Scientist: The target is the 16S rRNA (guanine(966)-N(2))-methyltransferase RsmD from a Geminicoccaceae bacterium, and the binder is an antibody Fv.
Target sequence: MTAPRIIAGRLKNRRVKVPEGNLIRPTAERMREALFSILGAEIEGARFLDLFAGSGAIGLEALSRGASTATFVEQDPAALAALRDTIRRLGVEREARVIGRDARNLGHAHDVFDLVYADPPYRSGLHATTLDGLRQGGWIDGNSLCVTERAAEEEVASCAGFMLVDDRRYGAGCVSFYRLI
Starting binder, VH and VL: VH: EVQLQESGPSLVKPSQTLSLTCSVTGDSVTSLFWSWIRKFPGNKLEYMGYIFFSGATFYHPSLKSRISITRDTSKNQHYLQLSSVTTEDTATYYCANLRKGYWGEGTLVTVSA VL: DIVLTQSPATLSVTPGDSVSLSCRASQSISSRLHWYQQKSHESPRLLIKYASELMSGIPSRFSGSGSGTDFTLSINSVETEDFGMYFCQQTLDVPLTFGGGTKLEIK

Structure prediction before any mutation:
């Protein structure tokens, strides 16, 4: 499996360490490129949250493109070790925060986030619970944009208090965009 | 650098539809949200609603029956329509990207017989 | 709707003075408050997001503080370019709402 690379920005072409074993699915480079093309200027200066971070490719791409901070939530020890190693190797320790926690049980936030990406395991059924946890824990507000990734055959999640503002398909995966209402 | 400019009639008669254009330069195709806000005499600001890049809209509940926000991406423009206006709709109207803090200069619309 | 009350309505000062502008929310909004400046004939400009994060390009004499219901915008050593209107905005709940403003004017 080829290690993901940062596509654009100040870390362009740097490699992201994939965790040992086959437990973590990296977001496809095509999907990452398309996602960040849509997000565009919204990245600059953003407080970014990468839930179910895995290798951290999404949050690291955000930092490379000008996010002010990226916070990574991951609970798998191998994924955490690889992520922390990548953060150190890329020299972004000041902008990156790693939270070793179950993204299904976030608790209360210390910071509000502008942009959230949530990529739970495909077909896990966790999207609505994750959105609700973000709202109830104070991780997002009325200005925030939440992005979820799912397998293409999965039903798009509906969550009380959120409006689905866009849904995009990229091969076997989909990304959905949500706002608080 | 993103720049926003509102345009449209400065005088509208009661019961007519107020129509405004927001022209965006700099970063129009990569920005996700464009909002409309109005400032009443006396400096009271009211958030009116937004349009997302996909065309999805959110409207303030008090305006929902009268407001329409649309866009034309080929022209980098967003449009506000407010129907059945009264003198209480007299205000300076702004387009904005609130998360990034970009606002237009505003355009005063007076609703008067 | 969350109501934001700004005080004083007008604040008259001499350049060089240090000032504090108040914004009070009708319920706790944690740190979900933005500050804007609007000078005569200009667009509103975002100064501070999330109570205390100074936006890029904004002079360091501006600072924000507060959490919960009570928030303060401070200007250390006011300069002539700082006179104008200042608004707070809450971002916790939809609909987003704004304070009534404080006019900072020359004495």
């Amino acid at each position: 499996m080829t290690a993901p690379r940062i596509i654009a920005g100040r870390l362009k072409n740097r490699r992201v360490k994939v965790p040992e074993g086959n437990l973590i699915r990296p977001t496809a480079e095509r999907m990452r490129e398309a996602l960040f093309s849509i997000l565009g200027a919204e990245i600059e200066g953003a407080r970014f949250l990468d839930l179910f971070a895995g290798s951290g490719a999404i949050g690291l791409e955000a930092l490379s493109r000008g996010a002010s901070t990226a916070t990574f939530v991951e609970q798998d020890p191998a994924a955490l070790a690889a992520l922390r190693d990548t953060i150190r190797r890329l020299g972004v320790e000041r902008e990156a925060r790693v939270i070793g926690r179950d993204a299904r049980n976030l608790g209360h936030a210390h910071d509000v986030f502008d942009l959230v990406y949530a990529d739970p395991p495909y077909r896990s059924g966790l999207h609505a619970t994750t959105l609700d946890g973000l709202r109830q824990g104070g991780w997002i507000d009325g200005n925030s944009l939440c992005v979820t990734e799912r397998a293409a055959e999965e039903e798009v999640a509906s969550c009380a208090g959120f409006m689905l503002v866009d849904d995009r398909r990229y091969g076997a995966g989909c990304v959905s965009f949500y706002r608080l209402i | 650098e993103v720049q926003l400019q509102e345009s449209g009639p400065s005088l509208v008669k009661p019961s007519q539809t107020l129509s405004l254009t927001c022209s965006v330069t700099g970063d129009s195709v990569t920005s996700l949200f464009w909002s409309w806000i109005r400032k009443f005499p006396g400096n009271k600001l009211e958030y009116m609603g937004y349009i997302f890049f996909s065309g999805a809209t959110f409207y303030h509940p008090s305006l929902k029956s009268r407001i329409s926000i649309t866009r034309d991406t080929s022209k980098n423009q967003h449009y506000l329509q407010l129907s059945s206006v009264t003198t209480e709709d007299t205000a300076t109207y702004y387009c904005a990207n609130l998360r990034k803090g970009y606002w237009g200069e505003g355009t005063l619309v007076t609703v008067s017989a | 709707d969350i109501v934001l009350t700004q005080s004083p309505a007008t604040l008259s000062v001499t350049p060089g003075d240090s000032v504090s502008l108040s914004c009070r929310a009708s319920q706790s909004i944690s740190s979900r408050l933005h500050w804007y400046q609007q000078k005569s004939h200009e667009s509103p400009r975002l100064l501070i997001k999330y109570a205390s994060e100074l936006m890029s390009g904004i002079p360091s004499r501006f600072s924000g503080s507060g959490s919960g219901t009570d928030f303060t915008l401070s200007i250390n050593s006011v300069e002539t370019e700082d006179f104008g209107m200042y608004f707070c905005q809450q971002t916790l709940d939809v609909p987003l709402t704004f304070g009534g403003g404080t006019k900072l004017e020359i004495k």

Colleague: Everything said here about structure and binding is computed from models; none of it has been tested in the laboratory.

Scientist: Counting residues sequentially along each chain, the first step puts asparagine in place of VL Ser31, in CDR-L1, and serine in place of VL Asp93, in CDR-L3. Neither old residue has a steady contact with the target. Is this double variant predicted to be the better binder here?

Colleague: Yes, predicted better, so both mutations enter the reference. The new residues make no steady contact either, so the contacts don't explain the gain. Losing a negative charge at 93 may matter, but that is only a guess.

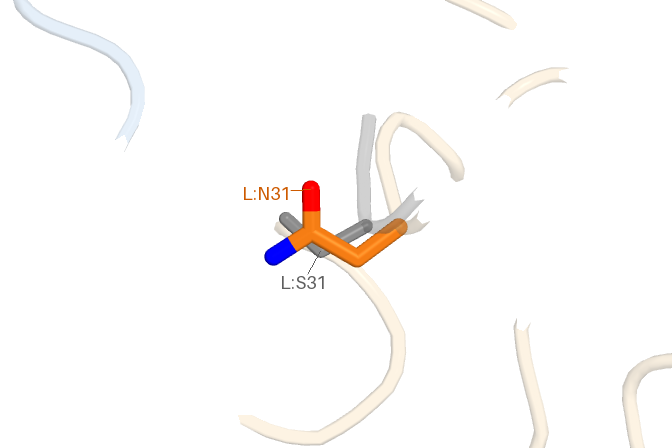
Asparagine in place of VL Ser31, with the old side chain in gray and the new one in orange; no target residue is close enough to be drawn in blue. Each close-up shows one of several predicted models, with close polar atoms joined by dashes; a bond that most other predictions lack is treated as absent in the text.

Scientist: The next step is in CDR-H1: phenylalanine in place of VH Ser28, which has no steady contact, and histidine in place of VH Phe33, which packs against the target's Leu145 and Arg179. How does the pair alter the interaction?

Colleague: The interaction is predicted to be diminished, and the reference stays as it was. His33 keeps Arg179 but loses Leu145, and the backbone hydrogen bond from neighboring VH Leu32 to the target's Glu42 disappears. Phe28 finds nothing steady. A likely reason is that histidine is too polar to replace phenylalanine beside a leucine.

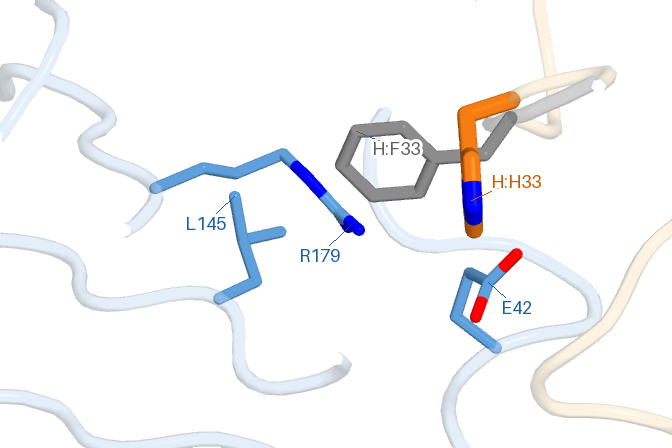
Histidine in place of VH Phe33, shown with target residues Glu42, Leu145 and Arg179.

Scientist: Now tryptophan in place of VH Phe58, in CDR-H2, which packs on the target's Ile181, together with proline in place of VL Leu92, in CDR-L3, which has only slight contact with Asp141 and Gly142. Which direction does binding move?

Colleague: Nowhere; it is predicted to stay flat, and neither mutation is kept. Trp58 rests lightly on Met163 and Ile181, and Pro92 touches what Leu92 did. VL Thr91 gains packing on Asp141. One large aromatic seems able to stand in for another at VH 58.

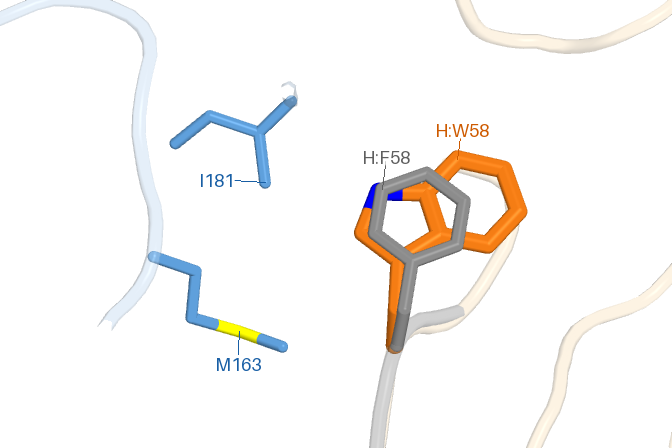
Tryptophan in place of VH Phe58, shown with target residues Met163 and Ile181.

Scientist: This step changes two neighbors in CDR-L3: leucine in place of VL Pro95, which has no steady contact, and tyrosine in place of VL Leu96, which only grazes the target's Gly142 and Asn143. Is the variant predicted to strengthen or weaken binding?

Colleague: Predicted to strengthen it, and both mutations join the reference. Leu95 still has no steady contact. Tyr96 packs on Gly142 and hydrogen-bonds to its backbone, and also to Asn143 and Arg179. The likely reason is that tyrosine brings a ring and a hydroxyl where leucine could offer only grease, though the two mutations aren't separated.

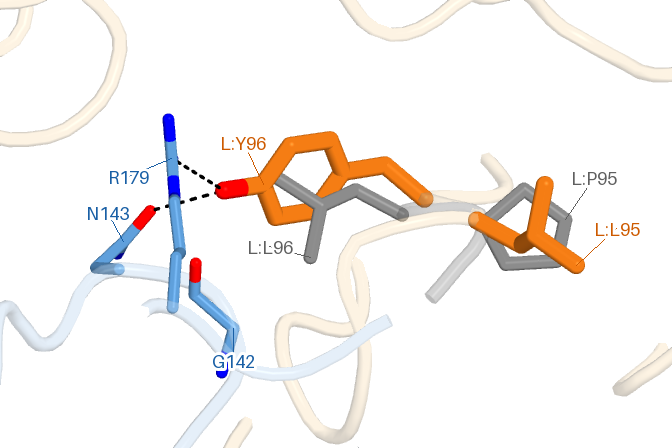
Leucine in place of VL Pro95 and tyrosine in place of VL Leu96, shown with target residues Gly142, Asn143 and Arg179.

Scientist: Next, leucine in place of VH Phe53, in CDR-H2, which lightly touches the target's Ile38 and Arg168, with aspartate returning in place of VL Ser93, which is near Gly142 and Ile181. Is this the better binder?

Colleague: No, predicted comparable, so the reference holds. Leu53 still grazes Ile38 but not Arg168, and Asp93 stays near the same two residues. With so little contact at either position, there is probably little to lose. It also leaves doubt over how much Ser93 gave the first step.

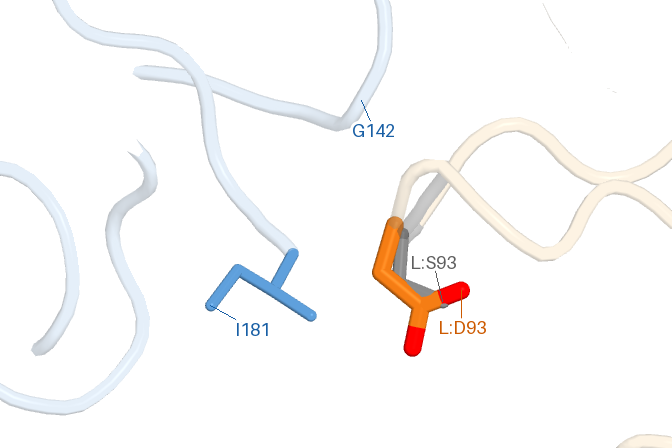
Aspartate in place of VL Ser93, shown with target residues Gly142 and Ile181.

Scientist: Here phenylalanine again replaces VH Ser28, now lightly touching the target's Ala41, and leucine goes in place of VH Phe52, in CDR-H2. Phe52 packs on Leu145, Val165, Asp166 and Phe177. What happens to the interaction?

Colleague: It is predicted to be diminished; neither mutation is kept. Leu52 holds Val165 and picks up Arg179, but loses the other three. VH Phe53 moves onto Asp166 and Phe177, and VH Tyr50 gains a hydrogen bond to Arg179, apparently without making up the loss. Leucine probably lacks the flat aromatic surface this pocket uses.

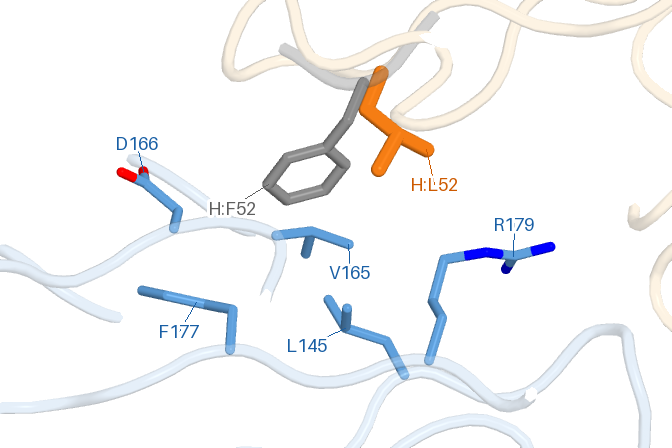
Leucine in place of VH Phe52, shown with target residues Leu145, Val165, Asp166, Phe177 and Arg179.

Scientist: Back in CDR-H1, isoleucine goes in place of VH Leu32, which packs on the target's Ile38, Leu39 and Glu42 and bonds to Glu42 through its backbone. Alanine goes in place of VH Phe33, which sits on Leu145 and Arg179. Which way does binding move?

Colleague: Neither way; the prediction is flat, and the reference is unchanged. Ile32 packs on Glu42 and Leu145 and gives up the backbone bond, while Ala33 only brushes Arg179. VL Tyr96 trades its Arg179 hydrogen bond for packing on Asn143. The contacts look poorer, so they don't explain why nothing is lost.

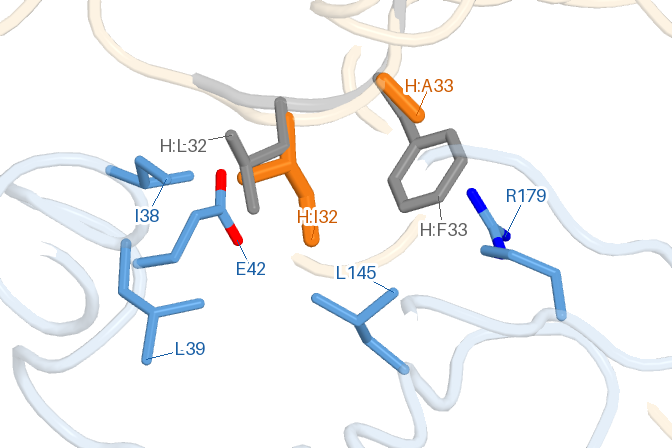
Isoleucine in place of VH Leu32 and alanine in place of VH Phe33, shown with target residues Ile38, Leu39, Glu42, Leu145 and Arg179.

Scientist: Now valine in place of that same VH Leu32, plus asparagine in place of VL Tyr50, in CDR-L2. Tyr50 packs on the target's Val112 and Asp141 and hydrogen-bonds to Asp141. Stronger or weaker?

Colleague: Predicted to weaken it, so both are dropped. Val32 keeps Ile38, Glu42 and the backbone bond, losing only Leu39. Asn50 keeps Val112 but loses Asp141 altogether. Asparagine is probably too short and lacks the ring, which makes position 50 the likelier culprit, though the pair isn't split.

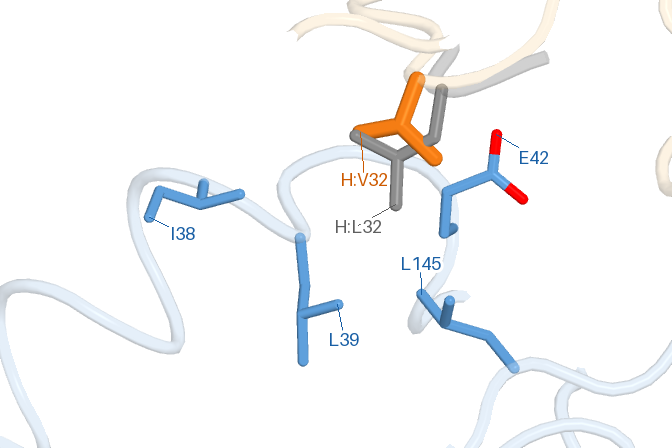
Valine in place of VH Leu32, shown with target residues Ile38, Leu39, Glu42 and Leu145.

Scientist: Next, serine in place of VH Ala56, in CDR-H2, which packs on the target's Val165, and leucine back in place of VL Tyr96, with its packing on Gly142 and hydrogen bonds to Gly142, Asn143 and Arg179. Is it the better binder?

Colleague: No, predicted worse, and Tyr96 stays. Ser56 still packs on Val165, but Leu96 merely skims Asn143. The likely reason is that leucine's side chain cannot hydrogen-bond.

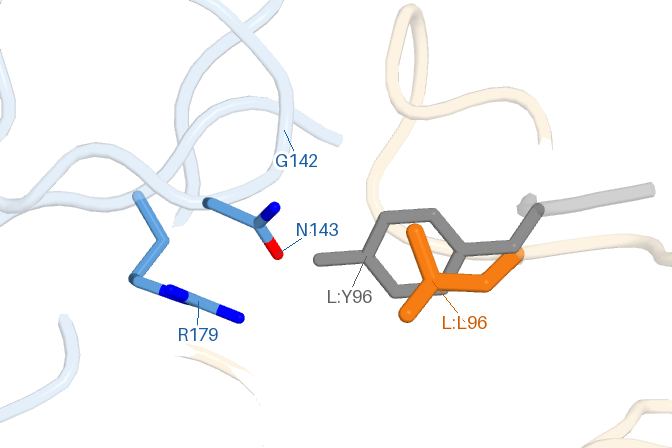
Leucine in place of VL Tyr96, shown with target residues Gly142, Asn143 and Arg179.

Scientist: This step puts tyrosine in place of VH Phe52 and valine in place of VL Tyr50, whose contacts we have covered. How does the interaction change?

Colleague: It is predicted to be greatly diminished; the reference stands. Tyr52 keeps Val165 and Asp166 but loses Leu145 and Phe177. Val50 only grazes Arg47. Elsewhere, VH Ser31 loses its hydrogen bond to Glu42, and VH Arg99 its salt bridge with Asp114. Plausibly, a hydroxyl suits the greasy pocket badly while valine cannot bond to Asp141, but the shares are unknown.

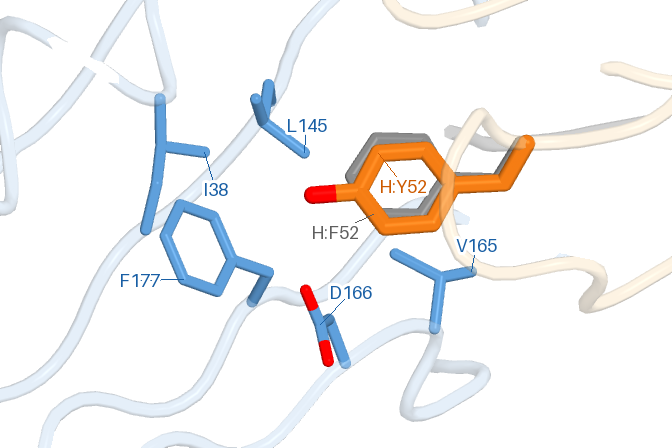
Tyrosine in place of VH Phe52, shown with target residues Ile38, Leu145, Val165, Asp166 and Phe177.

Scientist: Now proline in place of VH Gly101, in CDR-H3, which has no steady contact, and lysine in place of VL Arg32, in CDR-L1. Arg32 packs on the target's Gly138 and Asp141 and hydrogen-bonds to the backbones of Gly138 and Ile140. Which direction?

Colleague: Upward, by prediction, and both mutations are carried forward. Lys32 keeps Gly138 and Asp141, adds Val112 and drops the Ile140 bond; Pro101 touches nothing steadily. VH Phe33 gains Val165, VH Phe58 regains Ile181, and VH Arg99 bonds to the backbone of Asn143. But VH Phe52 loses Leu145, and VH Ser31 and Ser54 each lose a hydrogen bond. Lysine keeps the positive charge near Asp141, but the mixed contacts don't settle the cause.

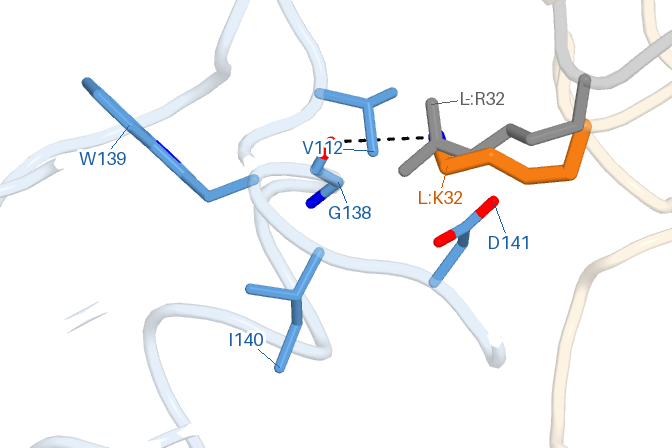
Lysine in place of VL Arg32, shown with target residues Val112, Gly138, Trp139, Ile140 and Asp141.

Scientist: Next, lysine in place of VH Ser31, in CDR-H1, which barely meets the target's Glu42, and threonine in place of VL Val94, in CDR-L3, which packs on Ile181 and pairs backbone to backbone with Leu180. Stronger or weaker?

Colleague: Neither; predicted binding stays about the same, and the reference is kept. Lys31 makes no steady contact. Thr94 packs on Gly142 and uses its side chain to bond to Leu180's backbone. VH Phe52 recovers Leu145, while VH Phe33 and Phe58 lose Val165 and Ile181. The gains and losses may simply offset.

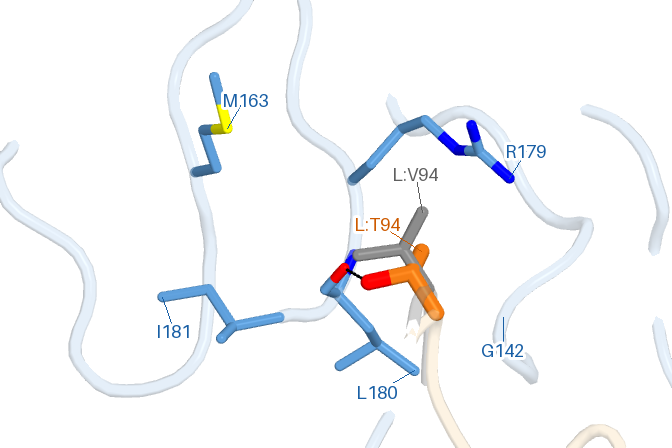
Threonine in place of VL Val94, shown with target residues Gly142, Met163, Arg179, Leu180 and Ile181.

Scientist: Two VL tyrosines change together here: histidine in place of Tyr50 and tryptophan in place of Tyr96. Is this predicted to be the better binder?

Colleague: No, predicted far worse, so both tyrosines stay. His50 keeps Val112 and the Asp141 hydrogen bond but loses its packing on Asp141. Trp96 packs on Gly142 and Asn143 but makes none of Tyr96's hydrogen bonds. An aromatic ring without the hydroxyl seems insufficient at 96, though His50 may share the blame.

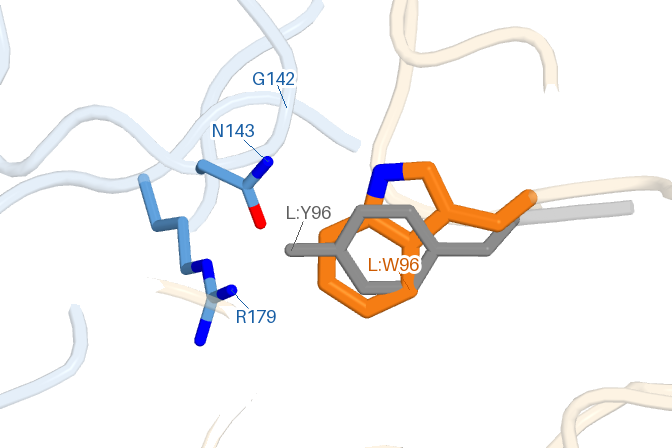
Tryptophan in place of VL Tyr96, shown with target residues Gly142, Asn143 and Arg179.

Scientist: Now serine returns in place of VL Asn31, which just reaches the target's Val112, and leucine goes in place of VL Val94. How is the interaction altered?

Colleague: It is predicted to be left unaltered, and the reference remains. Ser31 has no steady contact. Leu94 keeps the backbone pairing with Leu180 but not the packing on Ile181. That surviving backbone link may be why the side chain matters little.

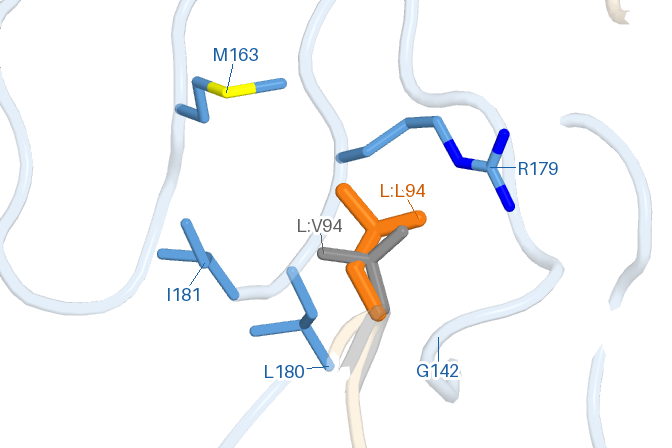
Leucine in place of VL Val94, shown with target residues Gly142, Met163, Arg179, Leu180 and Ile181.

Scientist: Next, glutamine in place of VH Phe53, now packing on the target's Ile38 and Arg168, and threonine in place of VL Ser93, now packing on Leu180 and Ile181. Which way does binding go?

Colleague: It is predicted to stay level, so neither is adopted. Gln53 swaps its packing for a hydrogen bond to Arg168, and Thr93 keeps both of serine's contacts. One kind of contact probably makes up for the other at 53.

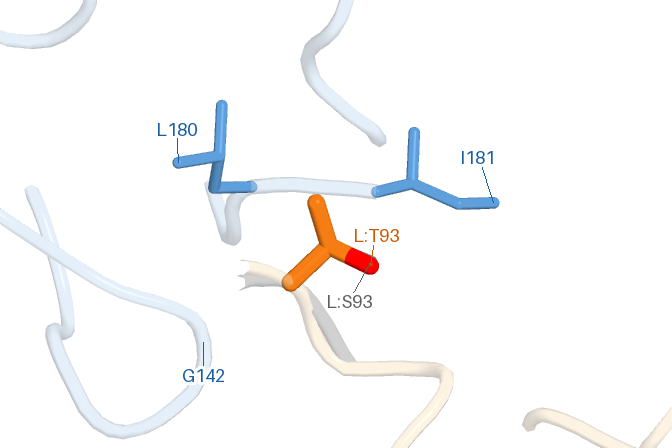
Threonine in place of VL Ser93, shown with target residues Gly142, Leu180 and Ile181.

Scientist: And lysine in place of VH Phe33, which packs on the target's Leu145, Val165 and Arg179, with glycine in place of VH Phe58, on Met163 and Ile181?

Colleague: Predicted to weaken binding; both phenylalanines remain. Lys33 hydrogen-bonds to Gly142's backbone but leaves all three former partners, and Gly58 reaches nothing. VH Ser31 and Tyr50 gain hydrogen bonds to Glu42 and Arg179, evidently not enough. Lysine brings a positive charge near Arg179 and glycine has no side chain, so either could be responsible.

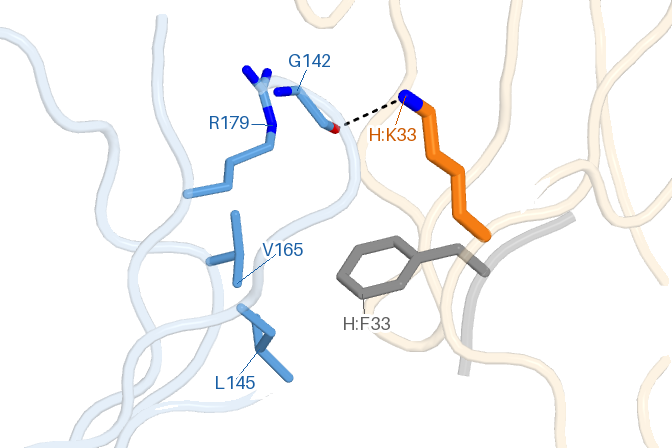
Lysine in place of VH Phe33, shown with target residues Gly142, Leu145, Val165 and Arg179.

Scientist: Which design stands at the end?

Colleague: The reference from the Pro101 and Lys32 step. It carries VH Pro101 and VL Asn31, Lys32, Ser93, Leu95 and Tyr96, and is predicted to bind far better than the start, with a confidently modeled interface.
Final binder, VH and VL: VH: EVQLQESGPSLVKPSQTLSLTCSVTGDSVTSLFWSWIRKFPGNKLEYMGYIFFSGATFYHPSLKSRISITRDTSKNQHYLQLSSVTTEDTATYYCANLRKPYWGEGTLVTVSA VL: DIVLTQSPATLSVTPGDSVSLSCRASQSISNKLHWYQQKSHESPRLLIKYASELMSGIPSRFSGSGSGTDFTLSINSVETEDFGMYFCQQTLSVLYTFGGGTKLEIK

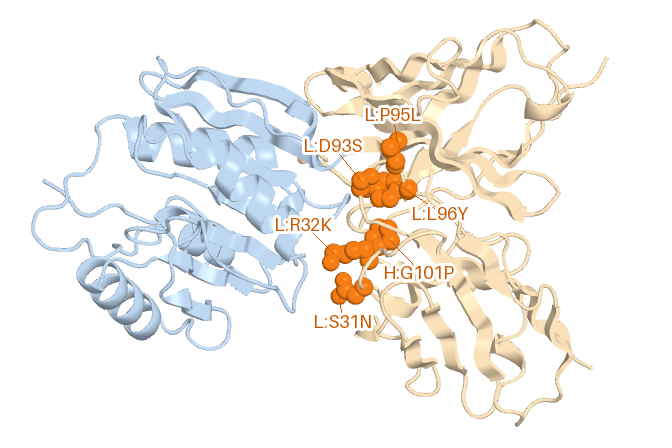
The whole final complex, with the target in pale blue, the binder in pale orange and the side chains that differ from the start as orange spheres.

Scientist: So what does this target want from a binder?

Colleague: The predictions favor two tyrosines on VL. Tyr50 serves Val112 and Asp141, and asparagine, valine and histidine all appear in losing pairs. Tyr96 serves Gly142, Asn143 and Arg179, where leucine and tryptophan fare no better. Both seem to need a ring and a hydroxyl together.

On VH, they favor a plain phenylalanine at 52, against Val165, Asp166 and Phe177; leucine and tyrosine both sit in losing pairs. At 58, keep a large aromatic near Ile181, since tryptophan holds level and glycine appears in a loss. At 33, avoid polar or charged side chains; alanine holds level alongside Ile32, so the ring itself isn't proven essential. At 32, a greasy residue looks suitable.

VL 32 works with a positive charge near Asp141, and lysine arrives with a gain, though Pro101 may deserve some credit. VH 53 and VL 93 and 94 tolerate quite different side chains, so they are poor places to expect large gains. VH Arg99, salt-bridged to Glu42, is never varied, so its importance is untested. Because every step changes two residues, all of these lessons are leanings, not proofs.